# Side-chain edits in a nanobody designed against a Staphylococcus head-tail adaptor

The target was a putative head-tail adaptor from Staphylococcus, or possibly one domain of it. Its site combined a helix with exposed hydrophobic side chains, neighbouring strands, a polar loop and an acidic N-terminal segment.

Target sequence: MFLEEFPHTITVERKAVTVDHTAYPPKEVTKISSEMMKAFMDTPTTSQLADFKAIGVELSSMLFVPYGADIRRTDIIIYDDVKYKLNGDLEDQGRQHEIYRVPLIRA

Starting nanobody (VHH) sequence: QLQLVESGGGLVQAGGSMRLSCAASGSIGYYDMGWHRQAPGKQRELVAAILLGHTLYDDSVKGRFTISRDNTKNTVYLQMNSLKVEDTAVYYCARIDIYGGKYKDYWGQGTQVTVSS

Folding the sequences together gives this model.
């Protein structure tokens, strides 16, 4: 079921800032992690894009992932070598705890 | 399987008011919901929607029509005021889900609204 509903593979890229205590003086270090997950990258029709624009939402794709997927507001989504930023919060469709959706814009 | 049933249509004089209801057999909260209409010989057009929690209206009905929903009754409403002859159409309630790689469209059977001069 989930595989048919999430036919695409995305990479979730996350930046974390930590402190390297082996350095003198201690310094901030940026670490980038990547996790792959199944998803659905939905490209809106021209009509749908107009509707979203009318309510003030810009997007190039709507991202769908399983409920509980670990995606944070500042993560970068990579699909087909294109980077995207989240343009909104993850929405639990119908509060059914089945699927999140979130608008994406190109980074 | 979600079912949507519209009611409240009928004949009304221009300048009048009418409220359409769309009863759902299941949950409608946190879903995109919409009212569409189709006049004879014309394409079906969006009239009003709740999209990502925001209301959206076609320019021809702004200020006259109001979409709302009552999640405890699983019902979507369309309040139509200052009705015009050009509002005459069959009105359809819709819920359009994207569930993974599949679309599921739920449409009612429609209710006729006729505005007479």
């Amino acid at each position: 079921m989930f595989l048919e509903e999430f036919p695409h593979t995305i990479t979730v890229e996350r930046k974390a800032v930590t402190v390297d205590h082996t350095a003198y003086p201690p310094k901030e270090v940026t670490k980038i992690s990547s996790e792959m997950m199944k998803a659905f990258m939905d490209t809106p029709t021209t009509s749908q894009l107009a509707d979203f624009k009318a309510i003030g939402v810009e997007l190039s794709s709507m991202l769908f992932v399983p409920y509980g997927a670990d995606i944070r507001r500042t993560d970068i989504i990579i699909y087909d070598d294109v980077k995207y930023k989240l343009n909104g919060d993850l929405e639990d469709q119908g509060r059914q705890h089945e699927i999140y959706r979130v608008p994406l814009i190109r980074a | 399987q979600l079912q949507l049933v519209e009611s409240g249509g009928g004949l009304v004089q221009a300048g009048g008011s009418m409220r359409l209801s769309c009863a759902a057999s299941g949950s409608i909260g946190y879903y995109d919901m919409g009212w569409h209409r189709q006049a004879p010989g014309k394409q079906r057009e969006l009239v009003a929607a709740i999209l990502l929690g925001h209301t959206l209206y076609d320019d021809s009905v702004k200020g006259r029509f109001t979409i709302s929903r009552d999640n405890t009754k699983n019902t979507v409403y369309l309040q139509m005021n200052s009705l015009k002859v050009e509002d005459t159409a069959v009105y359809y309630c819709a819920r359009i889900d994207i569930y993974g790689g599949k679309y599921k469209d739920y449409w009612g059977q429609g209710t006729q609204v006729t505005v007479s001069s």

All structures were predicted, and every binding outcome was inferred from them without measurement. Residues are numbered sequentially along each chain, not by an antibody scheme.

In the starting design, the binder's CDR1 laid Y30 and Y31 against the target's Q93–R95 loop, while binder D32 formed a salt bridge with target R101. CDR2 gathered L51, L52, H54 and L56 around the target helix bearing D51, F52 and I55. CDR3 reached target E4, E5, F40, D42, F64 and Q93. Each trial made one edit to the best design so far, called the template, and was judged against it.

## CDR1 and CDR3 around the polar loop and N-terminal segment

Trial 1, Y31Q, gave a much poorer predicted binder. Binder Y31 had rested against target Q93 and G94, and with glutamine the complex could not be modelled reliably. A flat ring can cover the exposed backbone at a glycine, which a flexible amide probably did less well.

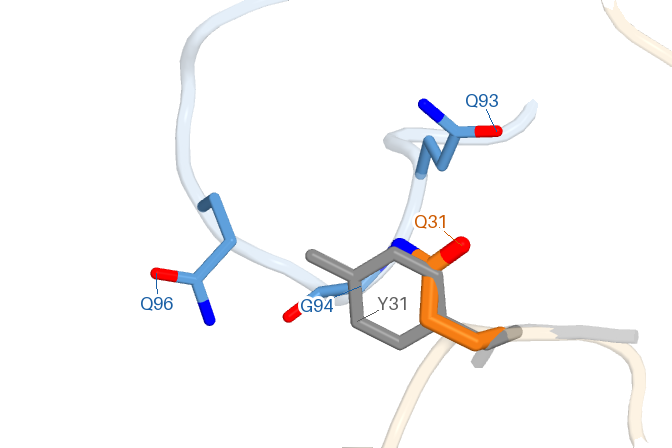
Y31Q laid onto the template's pose near target Q93, G94 and Q96, with the old side chain gray, the new one orange and target residues blue. In every panel, a dashed line is a polar contact in that particular model; the text goes by what most predictions agree on, which may be fewer bonds.

In trial 2, I96R, computed binding went up, and the variant became the template. Binder I96 in CDR3 had made no consistent contact, and the arginine only grazed target Q93. So marginal a contact did not explain the gain.

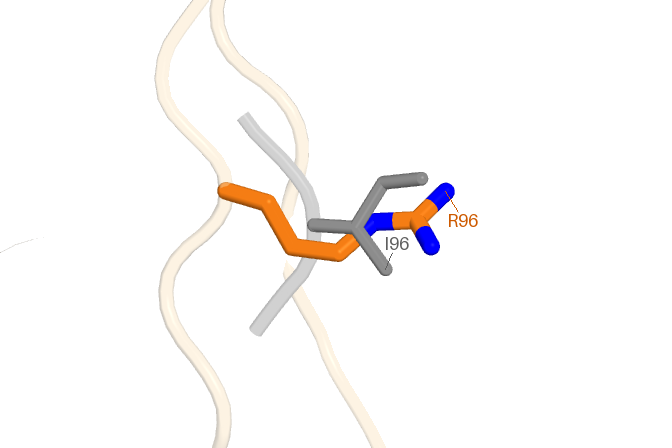
I96R, with no target residue close enough to be drawn.

Trial 3, G101Y, left computed binding about the same and was not kept. Binder G101 only brushed target E5 and F40 in this template, whereas the tyrosine settled against F40. Contact with that ring alone was apparently not enough to help.

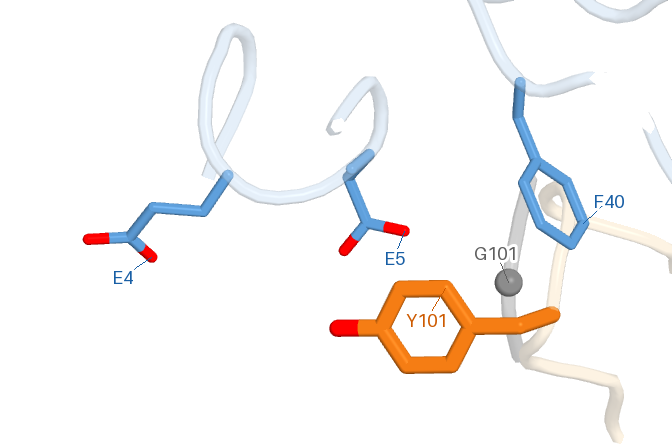
G101Y beside target E4, E5 and F40.

With Y99S in trial 4, predicted binding was essentially unchanged, and the tyrosine stayed. Binder Y99 had lightly touched target E5, E98 and I99. Serine held no lasting contact, but binder I98 gained packing against target I99, which may have offset a small loss.

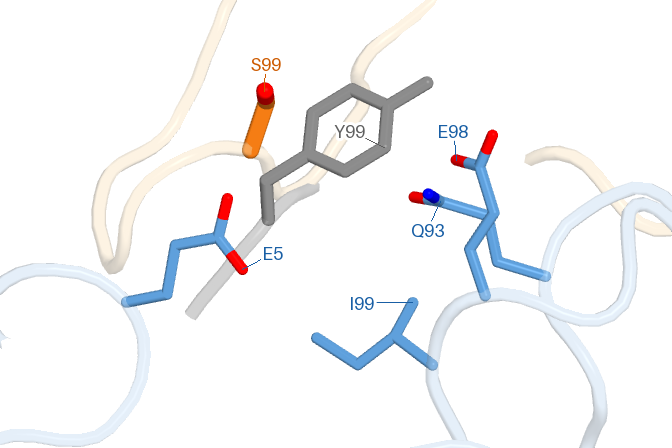
Y99S with target E5, Q93, E98 and I99.

## CDR2 at the hydrophobic helix

Trial 5, L51F, sent computed binding sharply down. Binder L51 had sat against target F52 and I55, and the variant had no dependable placement. Phenylalanine is also hydrophobic, so the likely problem was the size and rigidity of its ring.

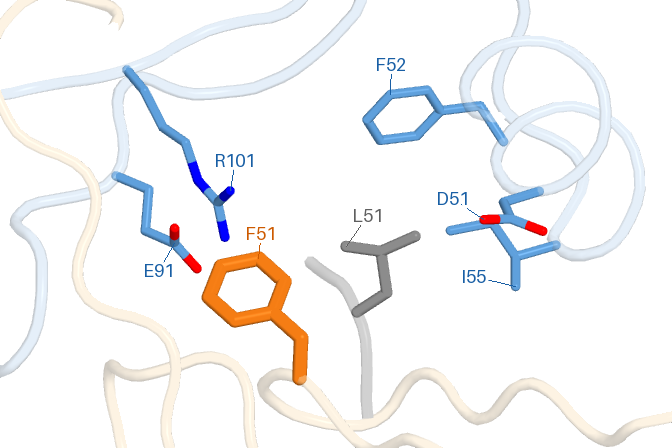
L51F laid onto the template's pose, with target D51, F52, I55, E91 and R101.

L52G, in trial 6, made a far poorer predicted binder. Binder L52 had bridged target F52, I55, V57 and R101, and without it no convincing complex emerged. Glycine presumably left this patch uncovered and may also have loosened CDR2.

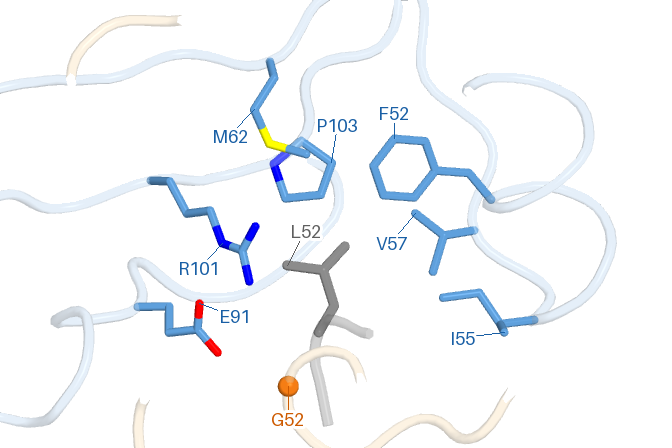
L52G laid onto the template's pose, with target residues including F52, I55, V57 and R101.

## CDR1 and CDR2 across the loop and helix

In trial 7, Y31N, computed binding fell steeply. The binder's tyrosine had covered target Q93 and G94, whereas the asparagine variant could not be placed with confidence. As with glutamine, an amide seemed unable to stand in for the ring.

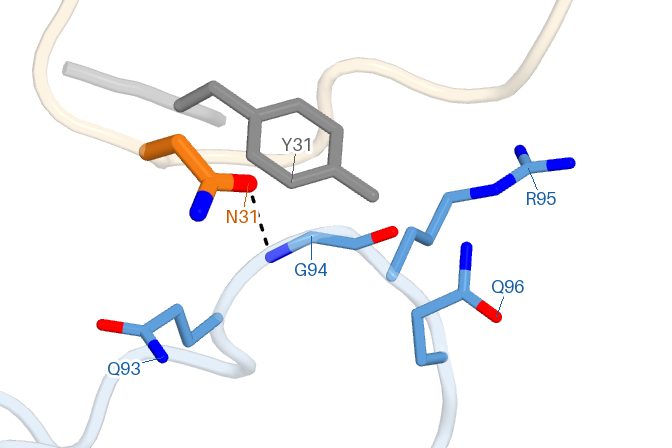
Y31N near target Q93, G94, R95 and Q96.

Trial 8, Y31R, yielded a much poorer predicted binder. No reliable arrangement replaced the packing of binder Y31 on target Q93 and G94. Arginine is large, so the results at this position suggested a need for aromatic shape rather than bulk alone.

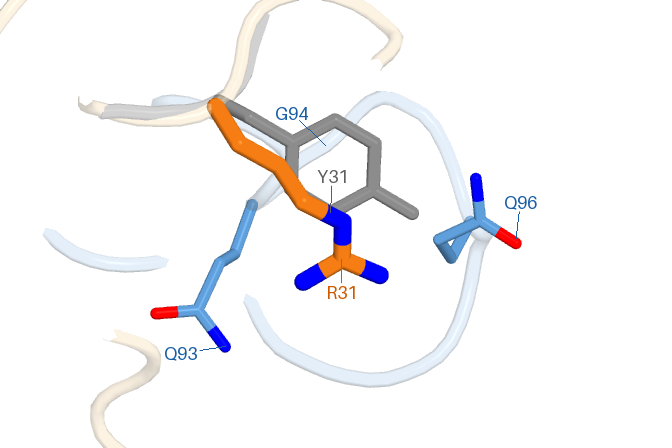
Y31R near target Q93, G94 and Q96.

With Y30R in trial 9, computed binding went down. Binder Y30 had lain against target G94 and R95 and hydrogen-bonded to both. Arginine kept the backbone bond to G94 and the packing on R95, but lost the other contacts and set a positive charge beside R95. These changes probably outweighed new packing between binder I98 and target Q93.

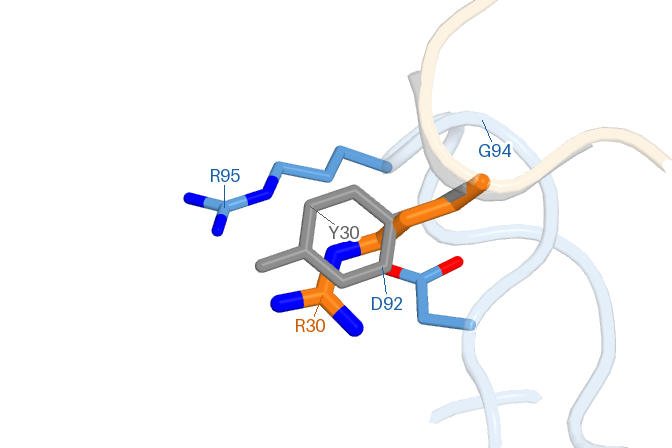
Y30R with target D92, G94 and R95.

Trial 10, L52K, lowered computed binding greatly. Binder L52 had contacted target F52, I55, V57 and R101, while the lysine variant's position was uncertain. In the original pose, its charge would have sat among nonpolar groups and near an arginine, both plausibly costly.

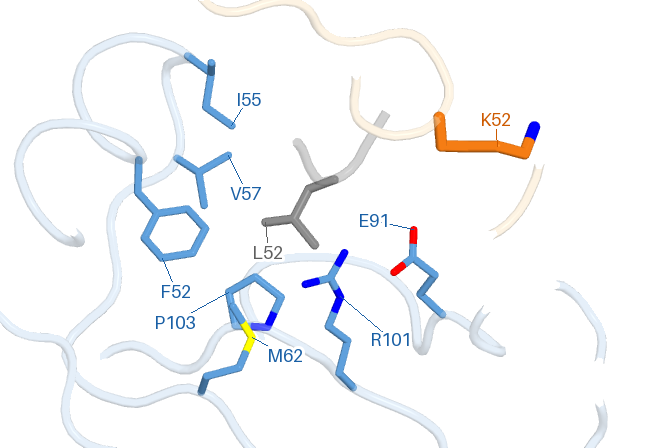
L52K laid onto the template's pose, with target residues including F52, I55, V57 and R101.

Y30M, in trial 11, produced a far poorer predicted binder. No trustworthy pose remained to compare with the hold of binder Y30 on target G94 and R95. Because methionine is neutral, charge repulsion could not explain both losses at this position; the tyrosine's ring or hydroxyl probably mattered.

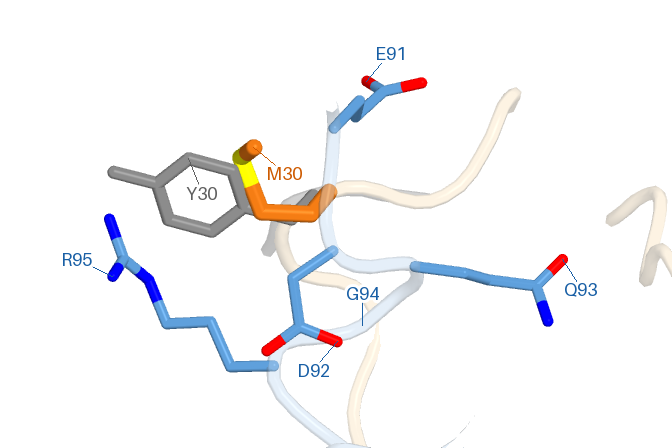
Y30M beside the target loop from E91 to R95.

Trial 12, H54Q, gave a comparable predicted binder and was not adopted. Histidine and glutamine at this CDR2 position both leaned on target I55, suggesting that the contact did not require a ring.

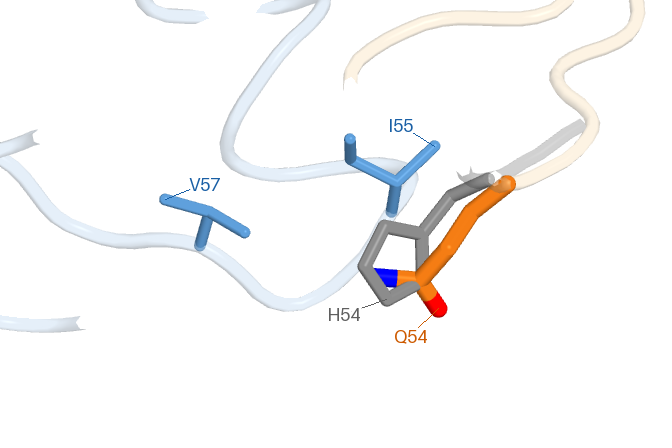
H54Q with target I55 and V57.

## CDR3 over the N-terminal segment and strands

In trial 13, G101M, computed binding rose, and the edit joined I96R in the template. Where binder G101 had only skimmed target E5 and F40, methionine packed against target P7 and F40 and formed a backbone-to-backbone hydrogen bond with E5, as glycine had in the starting design. Its flexible, nonpolar chain may have fitted between P7 and F40 while letting the backbones pair, a combination tyrosine had not achieved.

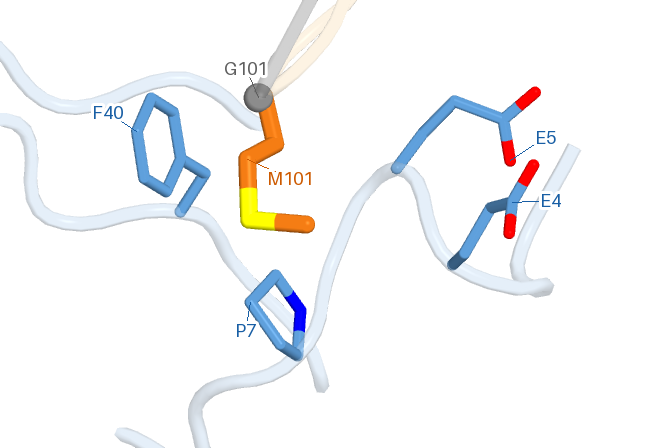
G101M with target E4, E5, P7 and F40.

Trial 14 applied Y99S to this template, and computed binding went down. Binder Y99 had made glancing contacts with target E5, Q93, E98 and I99, of which serine retained those with E5 and I99. Such light contacts explained little, but the contrast with trial 4 suggested that the tyrosine's value depended on the rest of CDR3.

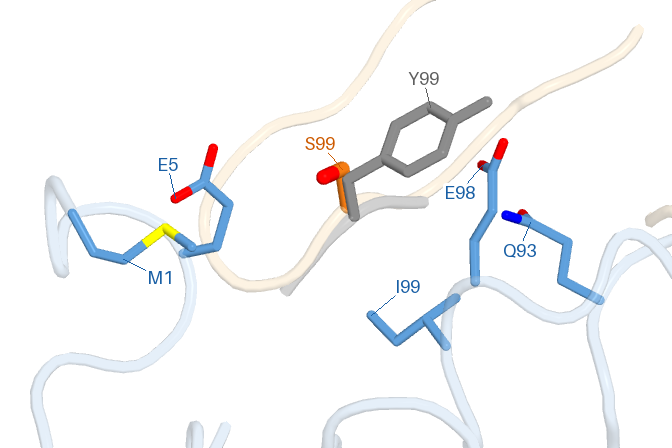
Y99S with target M1, E5, Q93, E98 and I99.

I98Y, in trial 15, gave a better predicted binder and was carried forward. Both the old and new binder residues packed against target F64 and made a backbone hydrogen bond to target Q93. An aromatic ring may have matched F64 more closely, although the unchanged contacts did not establish a cause.

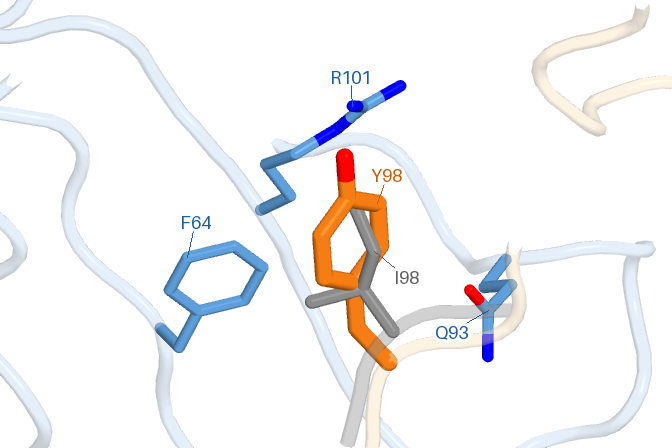
I98Y with target F64, Q93 and R101.

## CDR2 along the helix and its margins

Trial 16, L56Y, resulted in a poorer predicted binder. Tyrosine preserved the leucine's contacts with target D51 and I55, but its neighbours changed partners. Binder H54 gained target V57, while binder L51 lost target F52 and binder L52 lost both F52 and V57. The larger ring seemed to have shifted CDR2 at the expense of those leucines.

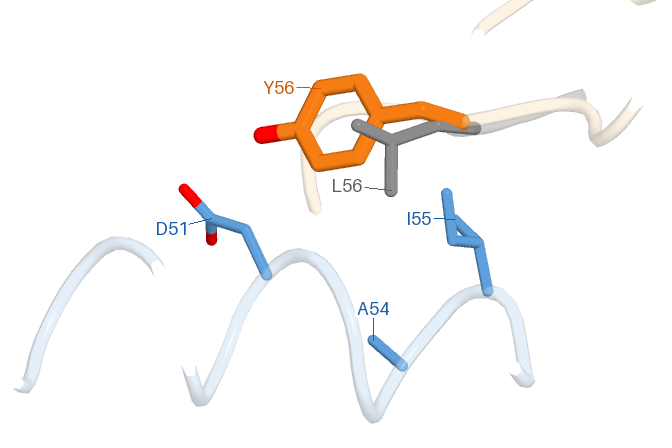
L56Y beside target D51, A54 and I55.

After H54S in trial 17, computed binding stayed roughly level, and the template kept histidine. Serine still met target I55, and binder L51 added packing against target D51. Together with H54Q, this pointed to a position tolerant of different polar side chains.

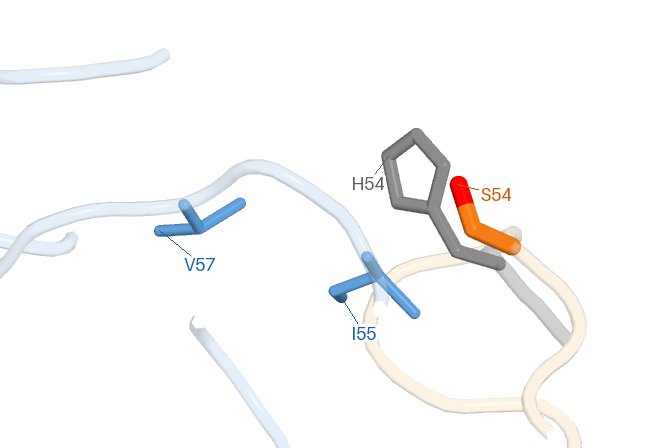
H54S with target I55 and V57.

Trial 18 made L52G in the current template, and computed binding dropped sharply. Binder L52 had nestled against target F52, V57 and R101, whereas glycine scarcely reached target E91 and R101. The edits in CDR3 evidently could not compensate for the missing side chain.

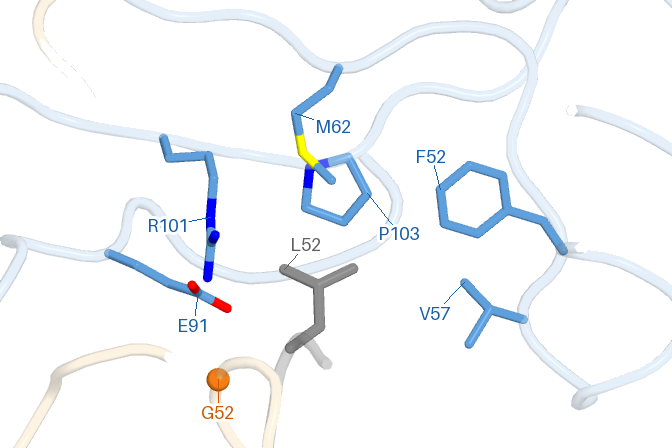
L52G with target F52, V57, M62, E91, R101 and P103.

Trial 19, L52I, gave a much poorer predicted binder. Isoleucine lay against target E91 instead of F52, V57 and R101, and binder L51 lost its contact with target I55. Isoleucine matches leucine in size but branches nearer the backbone, so this site appeared to select for shape as well as hydrophobicity.

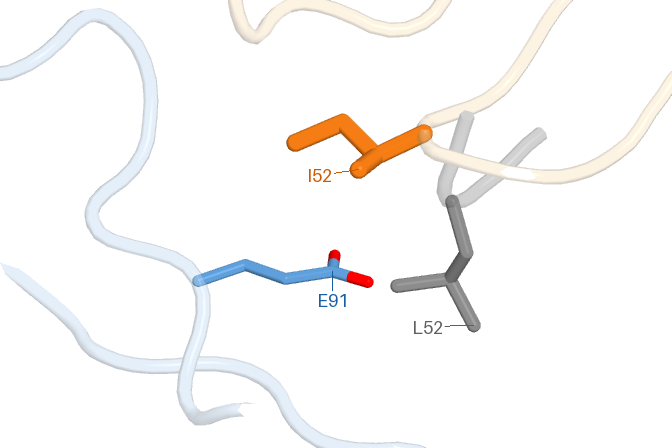
L52I near target E91, with the template binder laid onto the variant's pose.

## The assembled interface

The best design was that of trial 15, carrying I96R/I98Y/G101M. It was a far better predicted binder than the start, and its interface was modelled with confidence.

Final sequence: QLQLVESGGGLVQAGGSMRLSCAASGSIGYYDMGWHRQAPGKQRELVAAILLGHTLYDDSVKGRFTISRDNTKNTVYLQMNSLKVEDTAVYYCARRDYYGMKYKDYWGQGTQVTVSS

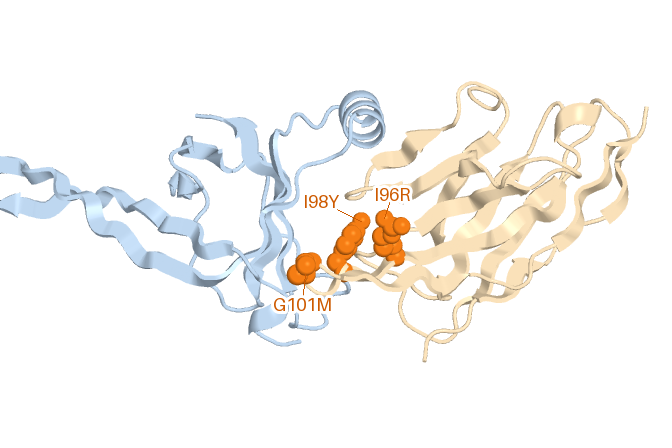
The whole final complex, with the target pale blue, the binder pale orange and the side chains that differ from the start as orange spheres.

At the target's Q93–R95 loop, the predictions favored tyrosines at binder positions 30 and 31. Over the helix and adjoining surface formed by target F52, I55, V57 and R101, they favored leucines at binder positions 51 and 52. These four positions appeared to carry the interface, since every replacement tried lowered computed binding, usually by a large margin. Binder position 56 did better with leucine than tyrosine, while position 54 accepted histidine, glutamine or serine. The salt bridge from binder D32 to target R101 persisted but was never tested.

In CDR3, the predictions favored tyrosine at position 98 against target F64, and methionine at position 101 against target P7 and F40, with its backbone paired to target E5. They also favored binder R96 and, once methionine was present, binder Y99, which finally rested on target M1; neither preference was well explained by contacts.

The models argued against removing the CDR1 rings, placing positive charge beside target R95 or R101, and enlarging, truncating or rebranching the CDR2 leucines. On this target, hydrophobic side chains seemed to improve predicted binding only where their shape also fitted.